An exposed phenylalanine, aliphatic patches and bare glycine backbone lie among charged side chains at this site on an AlpA family transcriptional regulator. The chemical problem for a binder, here an antibody Fv, is to cover the greasy parts without burying polar groups that have no partner. All structures and outcomes described here are computed, with the modelled interface judged in place of any measurement.

Target: MPNSSQDGDTLINKQTVSFKVGFGKTKLAEMVKNNQFPQPIRFSQNCIRWRLSEVNQWIEEQAATRNIQGGNE

Starting Fv: VH: QVQLQESGGDLVKPGGSLRLSCAASGFTFSGYIMNWVRQAPGKGLEWLSSIDRDGDETNYADSVKGRFTISRDNAKNSLYLQMNSLRAEDTAVYYCARSSGYAGDYSQGDYWGQGTLVTVSS VL: QSALTQPPSASGSPGQSVTISCTGTSSDAEDFELVSWYQQHPGKAPKLMIYENSNRPSGVPDRFSGSKSGNTASLTVSGLQAEDEADYFCSSVYINNALVFGGGTKLTVL

In silico complex, binder last:
């Protein structure tokens, strides 16, 4: 299982993403399906990973909407 | 600024029950996984339990599974730990902790409360 | 079995550098992705020093640095000062559990 991308970005699994963003794994899967969260890289059916930088960017985008309106949570 | 304040620590007899609370302020509480972590006197840190932002997914360390229940009330910005069937080895300082990094309040780092002491003794 | 392993102690003289290791077991190779480091002085709550392997929170001096290579993470404290004497813990998220802590390293400044 890869743990870093070829450009050195850290790859993180679903449990780590869940813990980092605060959503349970079922909710996270729903958000991915609905294009409400960055899409993972799929190395196989049972091996999916996210780029840490893309998750962090998503977090920053959510924080920016809080500052304007408090976001649509 | 982020603040976490534990309360409810007390002296209890073995077999007793106790409910800990953690009041949160200074951040969007409903956006974070919250944790309970304990530290027995002179020992290291032991993660006990976590709860997702909505309260739908909980996790427990084997040492407390079946005896402890984590819960949250997002309307009150509060985290709870119900502790049943307490044992002498549960004696520790109990911390609530926010995990690092949720989206709504993109702020670095996690935060810990000051802890509340639970003593289980005859 | 899935505990993070740290040396129980480390020491150095003022002004020198000390590195504390944190190693996941082989069965945890896919877990151990993002590592945090905490400093704890006696009687105080843990304070986050490093998150996501190498990032410092605001207010943590740059003489604290973190790195990770494979199944081993390292915290390096350079320019050692007396106030660096404390316990240091690593932590990471496990695939089957939420959060796991290492056993801690007592750093002594000689």
């Amino acid at each position: 299982m890869p743990n870093s991308s070829q450009d050195g970005d850290t790859l993180i699994n679903k449990q780590t993403v869940s813990f980092k963003v605060g959503f349970g794994k079922t909710k996270l899967a729903e958000m991915v399906k609905n294009n409400q969260f960055p899409q993972p890289i799929r190395f196989s059916q049972n091996c999916i990973r996210w780029r840490l930088s893309e998750v962090n960017q998503w977090i920053e985008e959510q924080a920016a909407t809080r500052n304007i309106q408090g976001g649509n949570e | 600024q982020v603040q976490l304040q534990e309360s409810g620590g007390d002296l209890v007899k073995p077999g007793g029950s106790l409910r800990l609370s953690c009041a949160a302020s200074g951040f969007t509480f409903s956006g974070y996984i919250m944790n309970w972590v304990r530290q027995a006197p002179g020992k290291g840190l032991e993660w006990l339990s976590s709860i997702d932002r909505d309260g739908d997914e909980t996790n427990y360390a084997d040492s407390v599974k079946g005896r402890f229940t984590i819960s949250r009330d997002n309307a009150k910005n509060s985290l709870y730990l119900q502790m049943n069937s307490l044992r002498a080895e549960d004696t520790a300082v109990y911390y609530c902790a926010r995990s690092s990094g949720y989206a709504g309040d993109y702020s670095q780092g996690d935060y810990w409360g000051q802890g509340t002491l639970v003593t289980v003794s005859s | 079995q899935s505990a993070l392993t740290q040396p129980p102690s480390a020491s150095g003289s003022p002004g020198q550098s000390v590195t504390i290791s944190c190693t996941g077991t082989s069965s945890d190779a896919e877990d151990f992705e993002l590592v945090s480091w905490y400093q704890q002085h006696p009687g105080k709550a843990p304070k986050l020093m490093i998150y996501e392997n190498s990032n410092r929170p605001s207010g943590v001096p740059d003489r604290f640095s973190g790195s990770k290579s494979g199944n081993t993470a390292s915290l390096t404290v350079s320019g050692l000062q007396a106030e660096d004497e404390a316990d240091y813990f690593c932590s990471s998220v496990y695939i089957n559990n939420a959060l796991v802590f290492g056993g801690g390293t007592k750093l002594t400044v000689l």

Binder residues carry the prefix VH or VL, and residues without one belong to the target. Numbering runs sequentially along each chain and follows no antibody scheme. Each round alters the best design so far, the incumbent.

What happens when VH Arg53Asn in CDR-H2 is paired with VL Leu34Asp in CDR-L1?

The pair is predicted to be strongly deleterious, and the starting design stays. There, VH Arg53 lies against Gly22 and Phe23, while VL Leu34 nestles among Ile12, Thr16 and Leu52. The variant cannot be placed reliably, so its contacts are unknown. A carboxylate in that largely nonpolar patch is plausibly costly, though either substitution could be responsible.

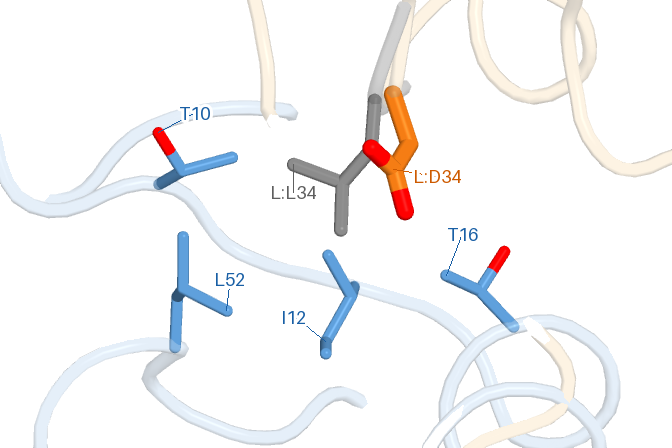
VL Leu34Asp is overlaid on the earlier pose, with the old side chain gray, the new one orange, and target Ile12, Thr16 and Leu52 blue. In every panel, a dashed line is a polar contact in that particular model; the discussion ignores those that don't recur across predictions.

How do VH Ser99Gln in CDR-H3 and VL Glu33Met in CDR-L1 fare?

They are predicted to be beneficial and form the new incumbent. VH Gln99 keeps serine's contact with Phe19 and adds a hydrogen bond to its backbone. VL Met33 gives up glutamate's hydrogen bonds to Asn13 and Thr16 and its salt bridge to Arg49, but rests against Ile12, Asn13 and Arg49. The added bond or a more nonpolar cover for Ile12 may help, though the pose also shifts and neither substitution can be credited alone.

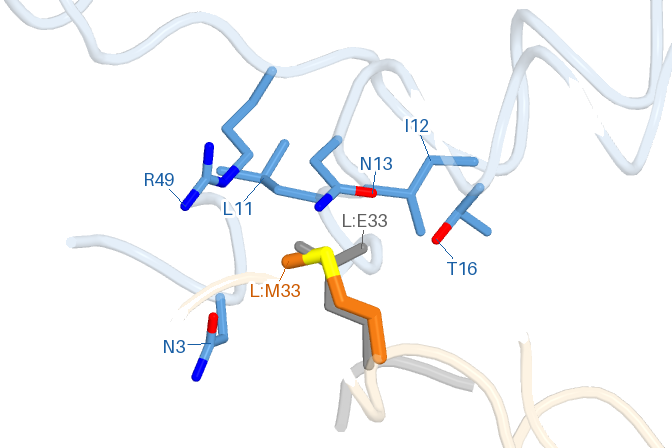
VL Glu33Met is shown beside target Ile12, Asn13, Thr16 and Arg49.

What follows from VH Ile33Gln in CDR-H1 with VL Glu52Thr in CDR-L2?

A strongly deleterious effect is predicted, and both are discarded. In the incumbent, VH Ile33 touches Val21, and VL Glu52 forms a salt bridge with Lys20 and a hydrogen bond with Asn56. No dependable pose emerges for the variant. Threonine lacks glutamate's charge and reach, and glutamine makes a hydrophobic contact polar, so both are suspects.

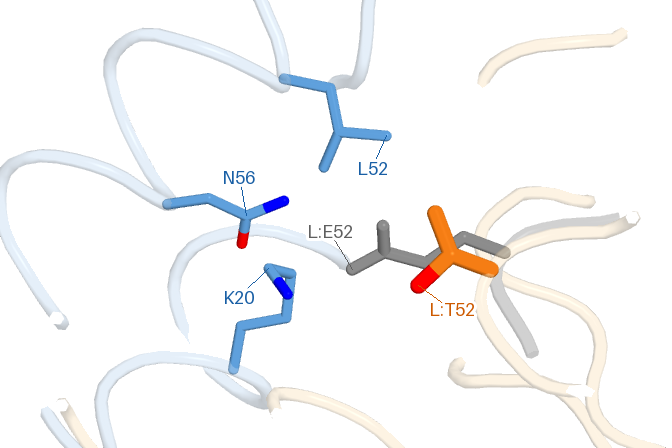
VL Glu52Thr is overlaid on the earlier pose near target Lys20, Leu52 and Asn56.

What is the effect of VH Ser50Asp in CDR-H2 plus VL Glu30Val in CDR-L1?

This combination is also predicted to be strongly deleterious and is dropped. VH Ser50 has no consistent target contact, whereas VL Glu30 hydrogen-bonds to Asn13 and pairs with Arg49. The variant's binding mode is unresolved, but valine cannot supply those side-chain interactions, and aspartate may add a charge with no partner.

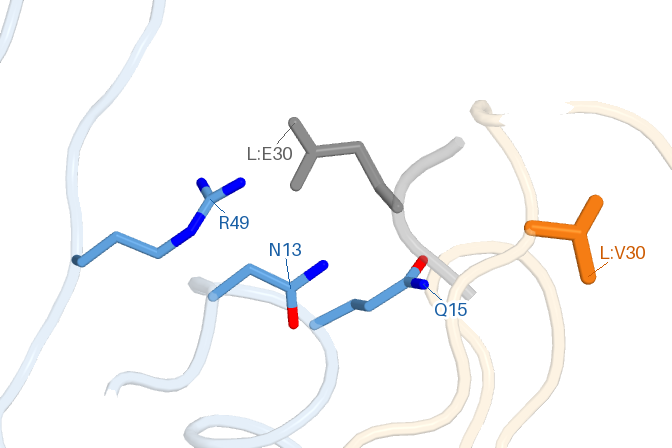
VL Glu30Val is superimposed on the earlier pose beside target Asn13, Gln15 and Arg49.

How does the design respond to VH Ile33Phe with VL Glu52Val?

The substitutions are predicted to be highly deleterious, leaving the incumbent in place. Without a trustworthy pose, the reasons are inferences. Valine cannot reproduce the bonds from VL Glu52 to Lys20 and Asn56, and phenylalanine may be too bulky where VH Ile33 meets Val21. The same two positions change together again, so their effects remain entangled.

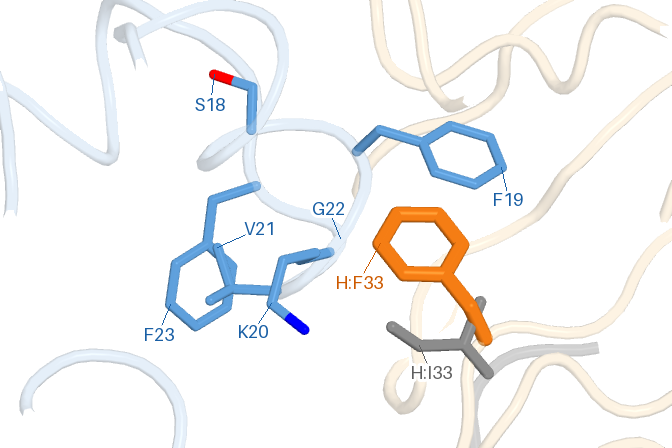
VH Ile33Phe is overlaid on the earlier pose along target Ser18 through Phe23.

What comes of VH Phe27Ser in CDR-H1 and VL Val93Leu in CDR-L3?

The result is predicted to be neutral, so neither is kept. VH position 27 makes no lasting contact with either side chain. VL Leu93 meets Gln15, Thr16 and Phe19 just as valine does, suggesting room for a slightly larger aliphatic group but little reward for it.

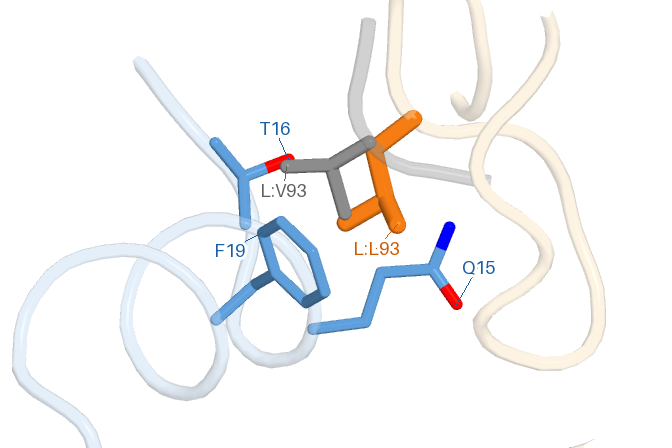
VL Val93Leu appears with target Gln15, Thr16 and Phe19.

Where do VH Tyr106Lys in CDR-H3 and VL Tyr94Ala in CDR-L3 leave the design?

Together they are predicted to be beneficial, and both are carried forward. VH position 106 has no stable target contact before or after, and VL position 94 only grazes Gln15 in both. Elsewhere, VH Ile33 moves from Val21 to Phe19 and Gly22, and VH Asp52 gains a hydrogen bond to the Gly24 backbone. The substituted residues' own contacts do not explain the gain.

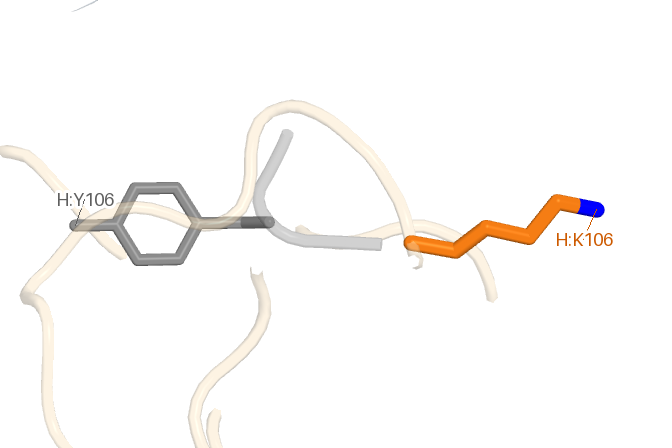
VH Tyr106Lys is shown with the old binder laid onto the new pose and no target residue near enough to draw.

What do VL Ala29Gly in CDR-L1 and VL Leu99Phe in CDR-L3 do?

They are predicted to be neutral, and the incumbent stands. Glycine loses alanine's faint contacts with Met1 and Asn3, while VL Phe99 sits against Phe19 as leucine does. The pose shifts, but bringing two aromatic rings together yields no evident advantage.

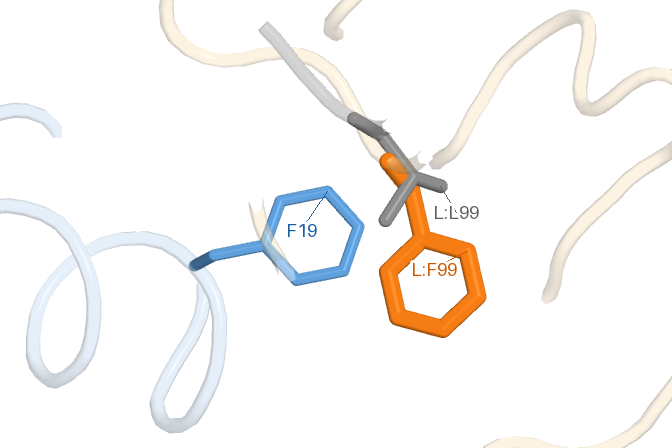
VL Leu99Phe is shown next to target Phe19.

How does VH Asp52Leu in CDR-H2, combined with VL Leu34Gln, compare with the incumbent?

It is predicted to be strongly deleterious and is rejected. VH Leu52 touches Gly22 and Phe23 but cannot make aspartate's hydrogen bond to the Gly24 backbone, and nearby VH Glu57 loses its bonds to the backbone of Lys25 and Thr26. VL Gln34 keeps Ile12 and Thr16 but loses target Leu52. Each substitution arguably mismatches its surroundings, one nonpolar against backbone and the other polar against hydrocarbon.

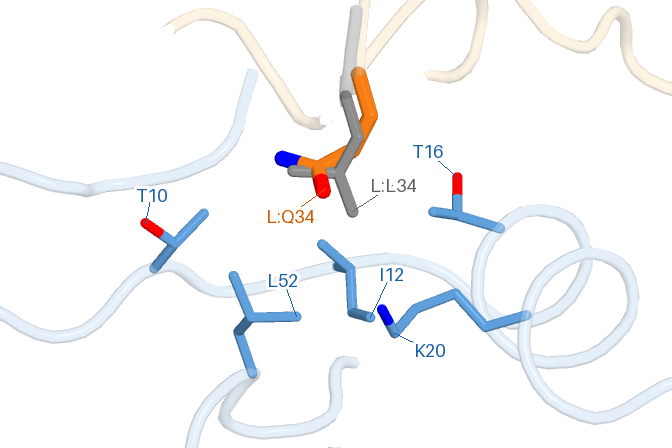
VL Leu34Gln is drawn among target Ile12, Thr16, Lys20 and Leu52.

What happens with two aromatic substitutions, VH Arg53Tyr and VL Glu30Trp?

The prediction is again strongly deleterious, and neither is retained. In the incumbent, VH Arg53 hydrogen-bonds to the backbone of Val21 and Gly22, and VL Glu30 engages Asn13 and Arg49. The variant's placement is too uncertain to read, but lost charge pairing and added bulk are both plausible causes.

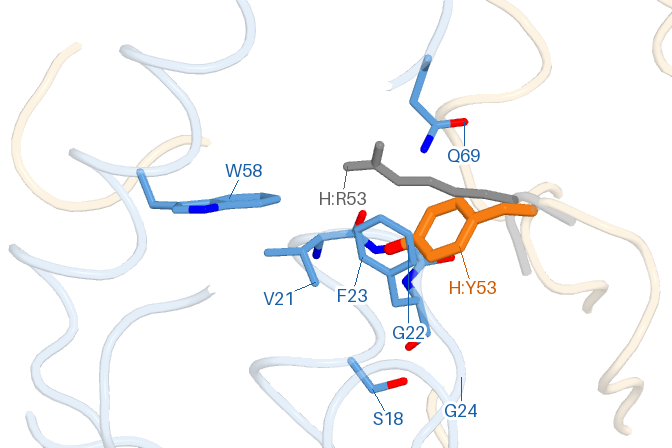
VH Arg53Tyr is overlaid on the earlier pose near target Val21, Gly22, Phe23 and Trp58.

What results from VL Ala29Pro together with VL Asn97Ala in CDR-L3?

This round is predicted to be neutral, so the incumbent is unchanged. VL Pro29 still brushes Asn3, and VL Ala97 keeps light contact with Gln15 and Phe19, while slight touches on Met1 and Lys25 disappear. Such marginal contacts probably leave little to lose.

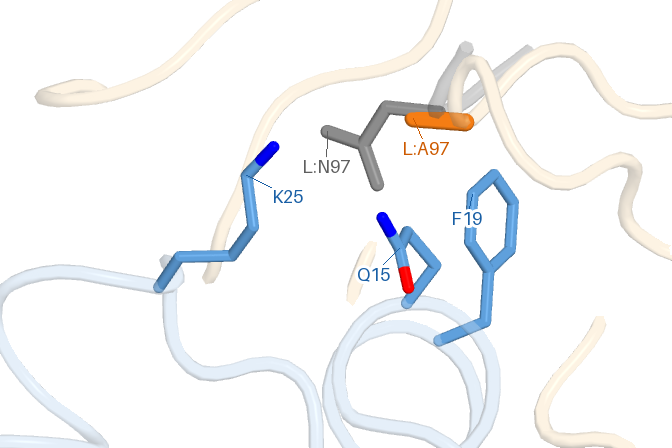
VL Asn97Ala appears beside target Gln15, Phe19 and Lys25.

How do VH Gly26Asn in CDR-H1 and VH Arg53Ile turn out?

They are predicted to be deleterious and are set aside. VH position 26 has no persistent contact either way. VH Ile53 preserves the main-chain bond to Gly22 and the packing on Gly22 and Phe23, but loses arginine's bond to the Val21 backbone. VH Tyr102 also leaves Asn56, Ile59 and Glu60 for Val21 and Phe23, which may contribute to the decline.

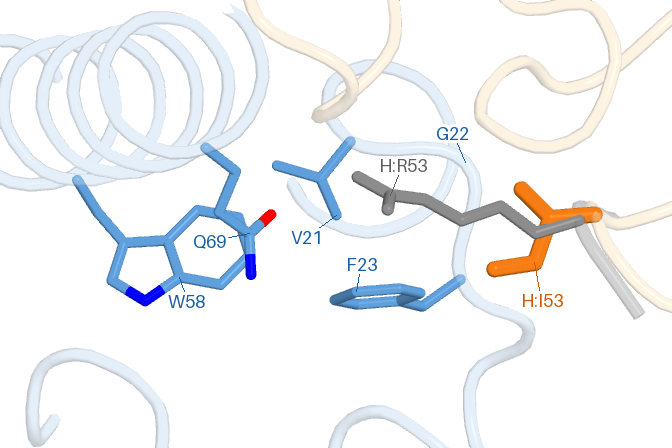
VH Arg53Ile is shown with target Val21, Gly22, Phe23 and Trp58.

What is the outcome of VH Ile33Leu with VL Asn55Lys in CDR-L2?

The pair is predicted to be beneficial and joins the incumbent. VH Leu33 covers Phe19 and Gly22 as isoleucine does, and VL Lys55 just reaches Asn56, where asparagine has no regular contact. Leucine's different branching may fit better, but these small differences do not establish a cause.

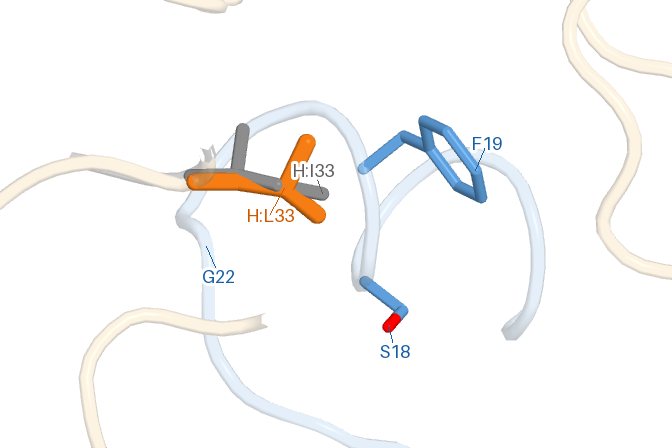
VH Ile33Leu is drawn with target Ser18, Phe19 and Gly22.

What follows from VH Thr28Asp in CDR-H1 and VL Met33His?

The net effect is predicted to be neutral, and neither is adopted. VH Asp28 loses threonine's glancing contact with Arg66. VL His33 keeps methionine's contacts with Ile12 and Asn13, adding packing against Arg49 and hydrogen bonds to Asn13 and the Leu11 backbone. Those gains may be offset elsewhere, since VH Gly101 loses its bond to Lys20 and VH Tyr102 its bond to Glu60.

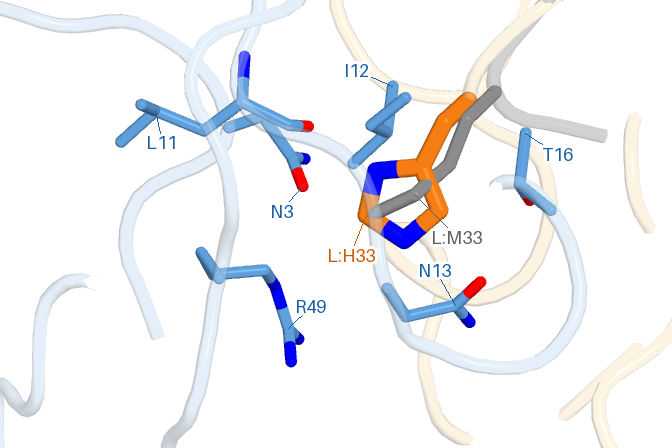
VL Met33His appears among target Leu11, Ile12, Asn13 and Arg49.

How does the design respond to VL Val93Phe and VL Leu99Glu, both in CDR-L3?

These substitutions are predicted to be deleterious, so the incumbent remains. VL Phe93 keeps Phe19 but loses Gln15, and VL Glu99 gives up leucine's slight contact with Phe19. VH Gly101 and VH Tyr102 lose contacts too. An oversized ring or a charge near hydrophobic Phe19 could each be unfavorable.

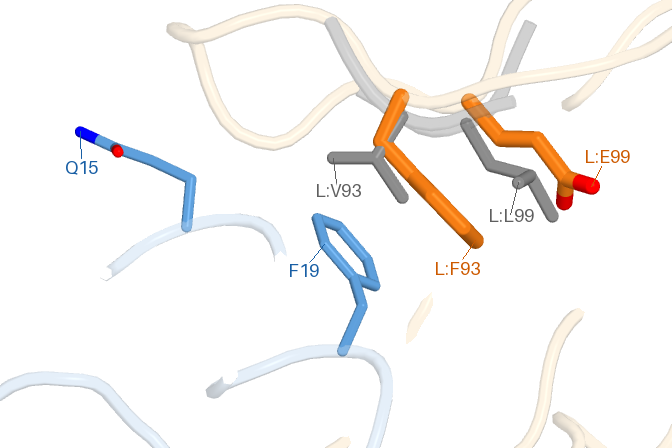
VL Val93Phe and VL Leu99Glu are shown with target Gln15 and Phe19.

The best design overall carries VH Ile33Leu, VH Ser99Gln, VH Tyr106Lys, VL Glu33Met, VL Asn55Lys and VL Tyr94Ala. Relative to the start, the set is predicted to be strongly beneficial, with moderate confidence in the modelled interface.

Its sequence: VH: QVQLQESGGDLVKPGGSLRLSCAASGFTFSGYLMNWVRQAPGKGLEWLSSIDRDGDETNYADSVKGRFTISRDNAKNSLYLQMNSLRAEDTAVYYCARQSGYAGDKSQGDYWGQGTLVTVSS VL: QSALTQPPSASGSPGQSVTISCTGTSSDAEDFMLVSWYQQHPGKAPKLMIYENSKRPSGVPDRFSGSKSGNTASLTVSGLQAEDEADYFCSSVAINNALVFGGGTKLTVL

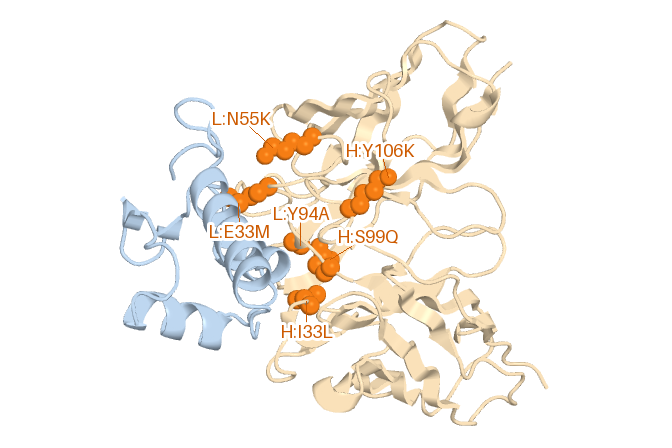
The whole final complex shows the target in pale blue, the binder in pale orange, and side chains that differ from the start as orange spheres.

The predictions favor a binder that surrounds Phe19 with uncharged side chains: leucine at VH 33, serine at VH 50, glutamine at VH 99, and valine or leucine at VL 93. Along the backbone from Gly22 to Lys25, they favor the hydrogen bonds of VH Asp52, VH Arg53 and VH Glu57. The Ile12 patch suits VL Leu34, with methionine or histidine at VL 33. Acidic VL Glu30 and VL Glu52 answer Arg49 and Lys20, while VH Tyr102 lies against Asn56, Ile59 and Glu60.

They disfavor designs that remove those two VL acids, make VL 34 polar, replace VH Asp52 or VH Arg53, put phenylalanine at VH 33 or VL 93, or bring a carboxylate near Phe19. Because every substitution is tested in a pair, each of these single-position preferences remains an inference.